# Fitting a nanobody to the loops of a GntR-type protein

A protein surface made of loops poses a mixed chemical problem. Greasy side chains lie beside charged ones, and exposed backbone groups need hydrogen-bond partners once water is pushed away. A binder has to cover the first kind of surface without stranding the others. Here the target was an HTH gntR-type domain-containing protein from Actinomycetes, and the binder was a 120-residue nanobody.

Target sequence: MEWDPLRSRWEQVHEVITARIRAGTYPPGQRIPSLLDIQAEFGIANVTARKVLVKLREDGLVVSPPGMGTFVVRELPPETD

Starting nanobody: EVQLVESGGGLVQPGGSLTLSCAASGSTFSDLYMAWYRQAPGKKRELVAEIYNDGRTDYMDSVKGRFTISRDNAKNSVYLQMNSLRAEDTAVYYCAAVEFESEYRATAHWGQGTLVTVSS

Structure prediction before any mutation:
Amino acid sequence: MEWDPLRSRWEQVHEVITARIRAGTYPPGQRIPSLLDIQAEFGIANVTARKVLVKLREDGLVVSPPGMGTFVVRELPPETD
Amino acid sequence: EVQLVESGGGLVQPGGSLTLSCAASGSTFSDLYMAWYRQAPGKKRELVAEIYNDGRTDYMDSVKGRFTISRDNAKNSVYLQMNSLRAEDTAVYYCAAVEFESEYRATAHWGQGTLVTVSS
């Protein structure tokens, strides 16, 4: 992935993962890659990967039942933008 | 309200096979995401295999080709067939489920675990 230096890395990773969810690469109800998988794929720090997951949850795109990882919601919310 | 009961653990020699079973009750089984996790002594619990409500499956790399997860919706059960067992597969195996309550909430459910020991 080629980084845009004018935006934070967590925002760019969030954009990529959101696009995967919306495109059905991670379909509704499916586990998305773990925190460690996100760190490894994008070469980012733990705190940066955590920000991505927080934003995905705030967007209503994922849920994270304790101890089970993170799952795409059963029905995706409409895009707000 | 979802209850999960594992069975099938035991002592087996390297290269042997075991089948784990997990019976679920208290919810619509066909809607559940189901998974097997394991925890070896001194290690964190790790996802071994998962099966979605539509039958899609996935596995951790070290068990691919050796383990098979399956579900039987008529029996409200999920299974883990474990072949070519190795010493590193020794762990307590947990059945787990995710119940989606709404767009914004999902609940995890865990069984109490069944011990698998692979030893010569």

Every verdict on binding, like every structure, came from computation and was never measured. Residues are numbered sequentially along each chain, with no antibody numbering scheme. Each design was made from, and compared with, the best one so far, called the reference.

At the start, the nanobody's third binding loop, CDR3, lay across target V63, P65, M68 and F71 and reached toward R74 and E75. CDR2 met target Q30 and R31, while CDR1 and the framework helped surround target M68.

## The edges of the site: CDR3 and CDR2

The first design carried Y104S, replacing a CDR3 tyrosine that only grazed target G60 and V63. This variant was predicted to bind far less tightly than the starting nanobody. No reliable bound arrangement emerged, and the tyrosine's sparse contacts did not explain so large a loss.

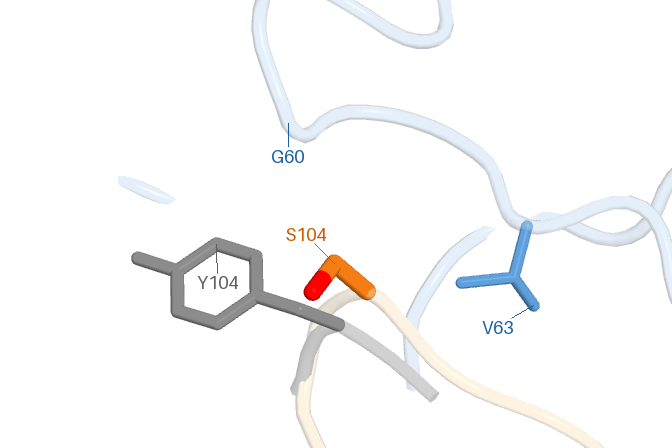
Y104S laid onto the reference pose near target G60 and V63, with the old side chain gray, the new one orange and target residues blue. Here and below, any dashes link polar atoms that lie close in one sampled model; the text follows the consensus of the predictions, so the two can differ.

The next design paired R56S with E103P. In CDR2, R56 had hydrogen-bonded to target Q30, and in CDR3, E103 had sat close to another negative charge, target E75. With these edits, predicted affinity rose, and the design became the reference.

Binder S56 hardly reached Q30, but P103 rested against target R74 and E75 and formed a backbone-to-backbone hydrogen bond with R74. Binder Y104 gained contact with target E75, and binder Y33 and Y37 gained hydrogen bonds to target R31. Proline plausibly removed a repulsion and stiffened the loop, although the two edits were not tested apart.

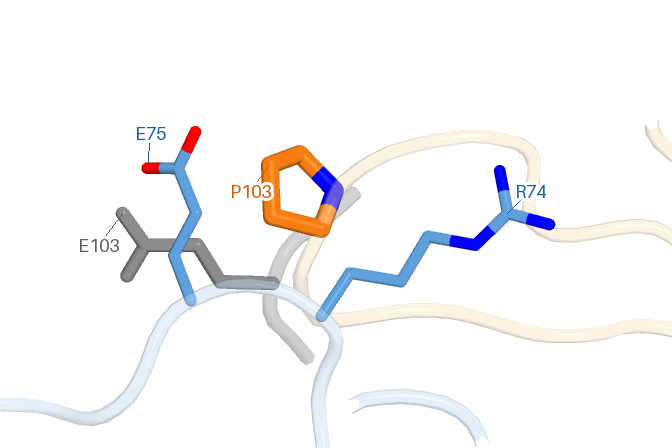
E103P beside target R74 and E75.

Consider Y52V, at a CDR2 tyrosine that lay against target Q30 and hydrogen-bonded to the backbone of target R31. Relative to the reference, computed affinity was lowered. Valine made no lasting contact with the target, and the bonds from binder Y33 and Y37 to R31 also went. A short, nonpolar side chain probably could neither span the gap nor satisfy that backbone.

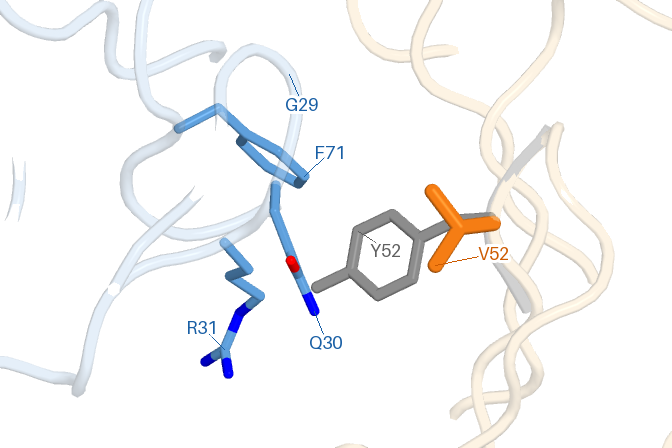
Y52V with target G29, Q30, R31 and F71.

P103Q exchanged the proline that sat against target R74 and E75 for glutamine. The change sharply decreased predicted affinity, leaving no trustworthy model of the complex. Glutamine is neutral too, so avoiding a negative charge was apparently not enough here. The proline ring may have held the backbone in position for its bond to R74.

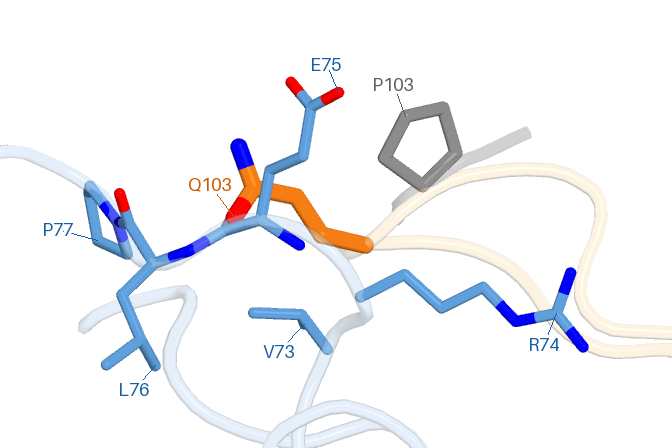
P103Q overlaid on the reference pose, along target V73 to P77.

## CDR1 and the surroundings of target M68

D31Q altered a CDR1 aspartate that had a backbone hydrogen bond with target R74. The variant was expected to bind much less tightly than the reference. Glutamine kept that bond, so the contacts offered no explanation. One possibility is that the aspartate's negative charge had attracted the nearby arginine.

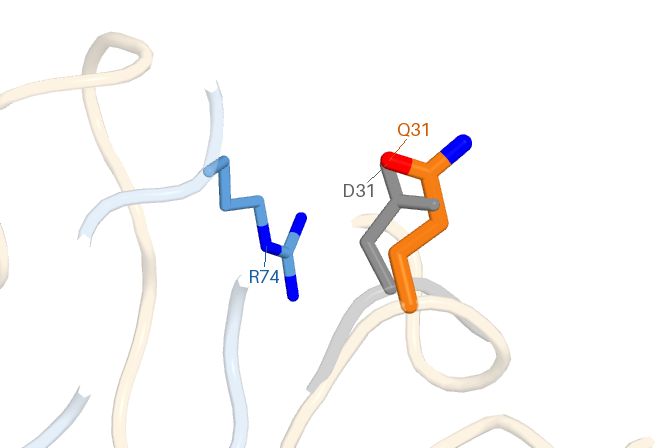
D31Q next to target R74.

Y33F and A108F came together. In CDR1, Y33 had hydrogen-bonded to target R31 and touched M68 and F71, while A108 in CDR3 had also touched target M68. Modelled affinity fell steeply, and the nanobody could not be placed with confidence. The pair removed a hydroxyl and added bulk beside the methionine, and this design alone could not say which mattered.

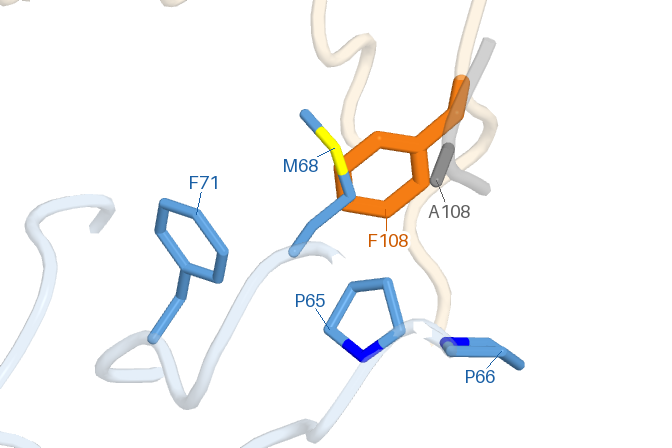
A108F in the paired design, with target P65, P66, M68 and F71.

Now take A108F alone, again replacing the small methyl group against target M68. Predicted affinity was far below that of the reference. The phenylalanine touched target P65, P66 and M68, but binder Y33 and V98 both lost their hold on M68. The ring seemed to crowd out its neighbours, so a residue could gain contacts while the interface as a whole suffered. This edit could have accounted for the previous result without any help from Y33F.

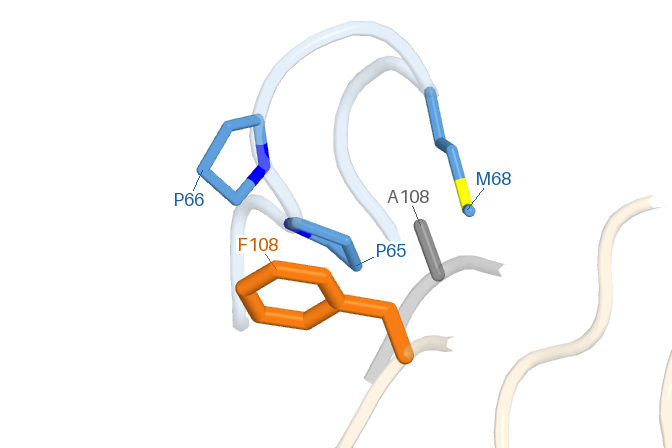
A108F alone, with target P65, P66 and M68.

## Along target G29, Q30 and R31

Y52E put glutamate in place of the tyrosine that met target Q30 and the R31 backbone. The change left predicted affinity about where it was, and the reference was retained. Glutamate reproduced both contacts, suggesting that reach and a hydrogen-bonding tip mattered more than an aromatic ring. Binder Y33 and Y37 lost their bonds to target R31 here too, which made those bonds an unlikely explanation for the drop with valine.

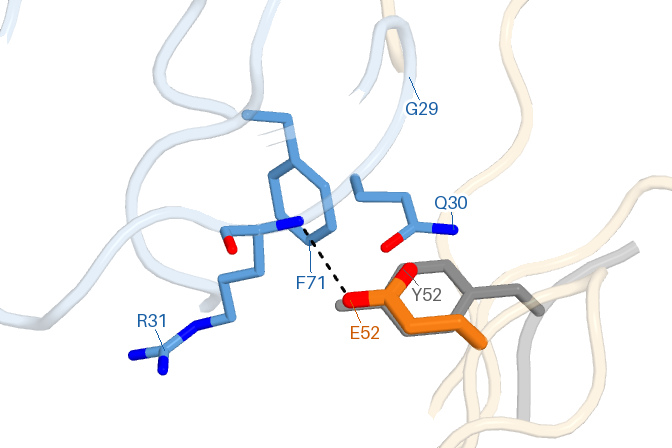
Y52E with target G29, Q30, R31 and F71.

F100Q replaced a CDR3 phenylalanine nestled among target G29, V63 and R74. This variant was predicted to bind far more weakly than the reference, and it had no dependable bound pose. A flat ring can lie against glycine, valine and the hydrocarbon stem of arginine, and a flexible, polar amide was probably a poor substitute.

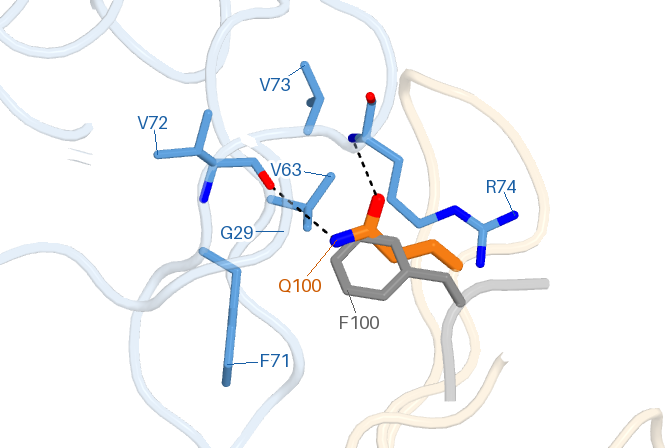
F100Q among target G29, V63 and F71 to R74.

## CDR3 and the hydrophobic patch

F100Y added a hydroxyl to that same ring, while P103E put glutamate back in place of the proline against target R74 and E75. Together they sent computed affinity far down, with no convincing complex to inspect. Losing the proline and returning an acid near E75 could have been enough, so the effect of tyrosine at binder position 100 remained unknown.

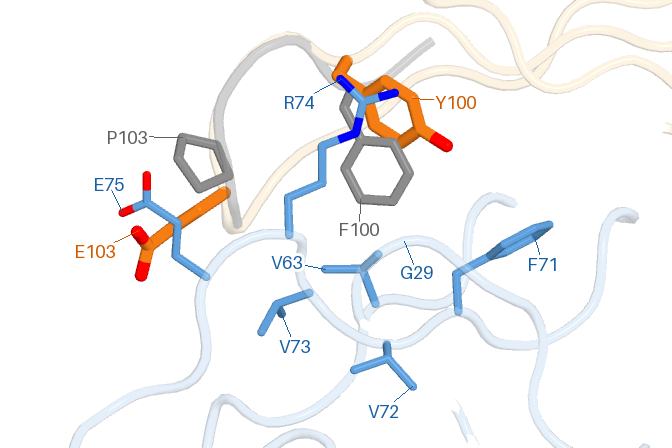
F100Y and P103E laid onto the reference pose, with target G29, V63 and F71 to E75.

Consider V98E, at a CDR3 valine in contact with target P65, M68 and F71. Against the reference, expected affinity was greatly lowered, and the binding geometry became uncertain. All three target residues are nonpolar. Burying a carboxylate among them would likely strip away its water and offer no compensating charge.

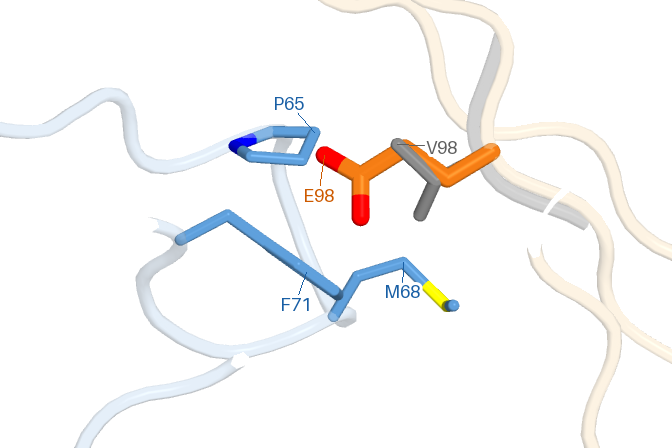
V98E overlaid on the reference pose, facing target P65, M68 and F71.

Y33T was combined with R105K. Binder Y33 had bonded to target R31 and leaned on M68 and F71, whereas R105 in CDR3 only brushed target V63. These changes increased predicted affinity, and both were carried into the new reference.

The new side chains did little directly: T33 just reached target G29, and K105 still only brushed V63. Elsewhere, binder S56 gained a hydrogen bond to target Q30, and binder V98 lost contact with target P65. Removing a large ring may have let the surfaces settle differently, but the contacts gave no clear reason, and neither edit could be credited alone.

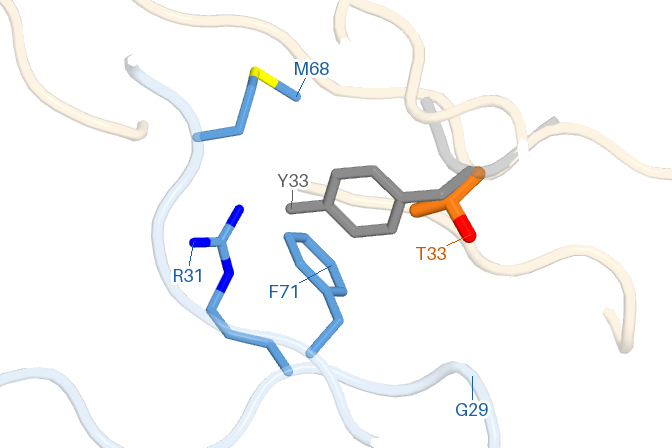
Y33T with target G29, R31, M68 and F71.

V98L lengthened the valine, which by now touched only target M68 and F71. The variant was predicted to bind more tightly than the reference, and took its place. Leucine reached target P65 as well as M68 and F71. Binder Y37 gained a hydrogen bond to the M68 backbone and binder F100 picked up target V73, although binder A96, Y104 and A106 each gave up a contact. The extra carbon probably filled the patch better, without the charge that glutamate had brought.

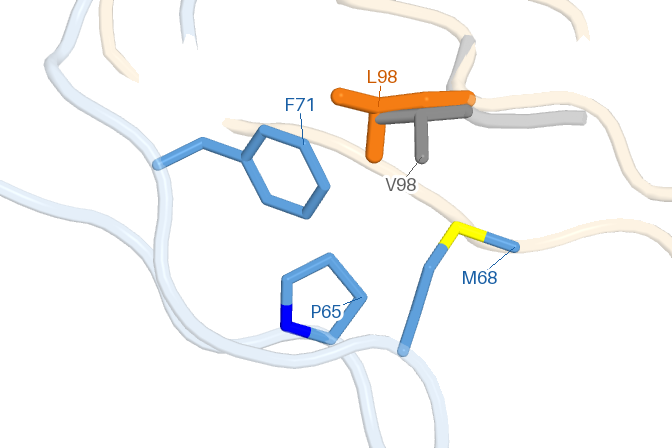
V98L against target P65, M68 and F71.

L98Q and F100N put amides at two CDR3 positions. The leucine had covered target P65, M68 and F71, and the phenylalanine had covered target G29, V63, V73 and R74. Predicted affinity dropped a long way, and no well-defined complex remained. The edits could not be separated, but the result agreed with the earlier single polar substitutions at both positions.

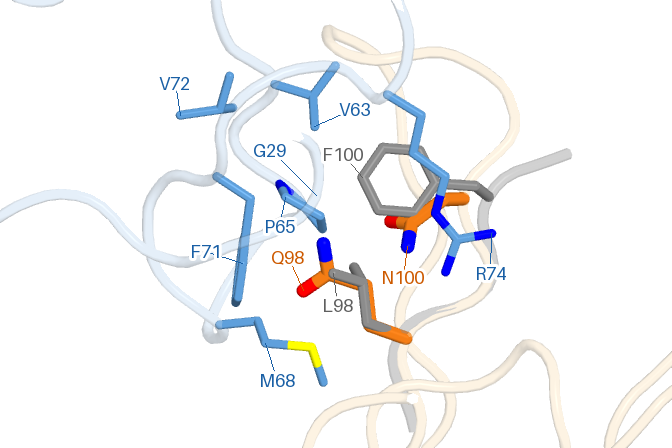
L98Q and F100N laid onto the reference pose, with target residues including V63, P65, M68, F71 and R74.

## The charged flanks and their nonpolar neighbours

Take E50Y with Y52G, both in CDR2. Binder E50 had lain against target R31 and formed a salt bridge with it, while Y52 had held target Q30 and the R31 backbone. Relative to the reference, modelled affinity was much reduced.

Glycine made no stable contact, yet Y50 took over the old tyrosine's role, touching target Q30 and R31 and hydrogen-bonding to Q30 and the R31 backbone. The salt bridge was gone, however, as was the bond from binder Y37 to R31. Neutral contacts apparently did not make up for the charge pair, though glycine may also have loosened the loop.

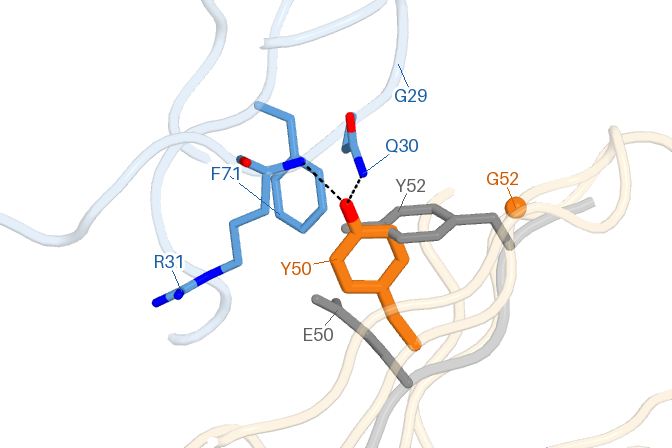
E50Y and Y52G with target G29, Q30, R31 and F71.

Y104K replaced a tyrosine that, in this reference, both touched and hydrogen-bonded to target E75. The change greatly decreased predicted affinity, and the nanobody had no reliable placement. Lysine might look like a natural partner for glutamate, but an exposed salt bridge often earns little. Since serine had also fared badly here, the aromatic ring may have helped to support CDR3.

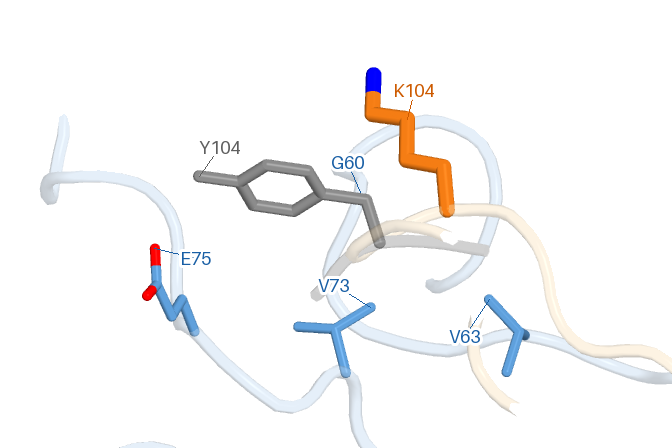
Y104K overlaid on the reference pose, near target G60, V63, V73 and E75.

E50D shortened the acid paired with target R31, and L98I moved the branch point of the side chain covering target P65, M68 and F71. With the two edits, computed affinity fell. Binder D50 kept the salt bridge but no longer lay against R31, while I98 kept M68 and F71 but missed P65. Each preserved its chemistry and seemed to lose some reach, and either could have caused the decline.

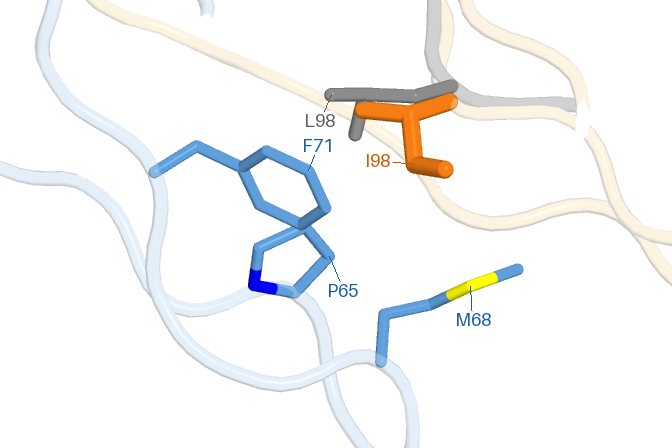
L98I facing target P65, M68 and F71.

Consider Y52Q with F100L. The tyrosine had met target Q30 and the R31 backbone, and the phenylalanine had sat among target G29, V63, V73 and R74. Predicted affinity was far lower than the reference's, with no credible pose from which to read contacts. Because binder position 52 had tolerated glutamate in an earlier reference, losing the F100 ring was the likelier cause, though this design did not isolate it.

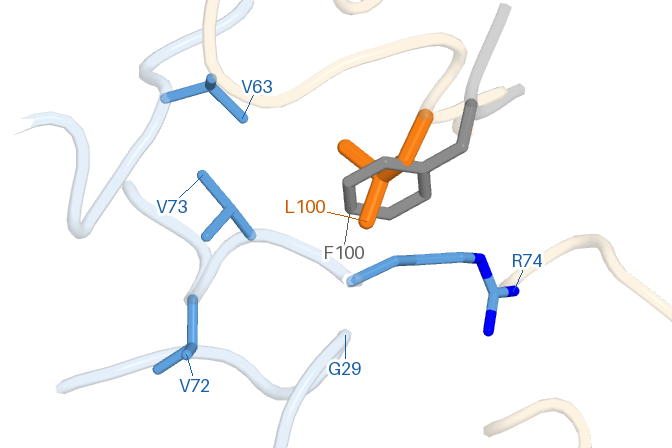
F100L with target G29, V63, V72, V73 and R74.

## The whole interface

The best design was the reference established by V98L, which carried Y33T, R56S, V98L, E103P and R105K. It was predicted to bind far better than the start, and its interface was modelled with confidence.

Its sequence: EVQLVESGGGLVQPGGSLTLSCAASGSTFSDLTMAWYRQAPGKKRELVAEIYNDGSTDYMDSVKGRFTISRDNAKNSVYLQMNSLRAEDTAVYYCAALEFESPYKATAHWGQGTLVTVSS

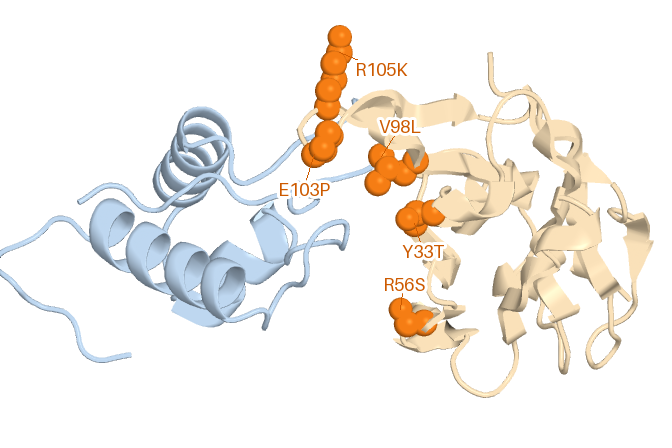
The final complex, with the target pale blue, the binder pale orange and the side chains that differ from the start as orange spheres.

For this target, the predictions favored a closely fitted nonpolar centre. Leucine at binder position 98 spanned target P65, M68 and F71, and phenylalanine at 100 lay among target G29, V63, V73 and R74. A small alanine at binder position 108 left room around target M68, which framework residues Y37 and W110 also enclosed.

On one flank, they favored glutamate at binder position 50 to pair with target R31, and a long hydrogen-bonding side chain at 52, either tyrosine or glutamate, to reach that arginine's backbone. On the other, they favored binder D31, P103 and Y104 facing target R74 and E75. Binder T33, S56 and K105 belonged to the best design, but each arrived with a partner edit, so their individual value stayed uncertain.

The predictions argued against polar or charged side chains at binder positions 98 and 100, bulk at 108, a short side chain at 52, and replacing D31, P103 or Y104 with the alternatives tried. Even a pair of conservative edits lowered predicted affinity, so length and shape deserved as much attention as chemical class.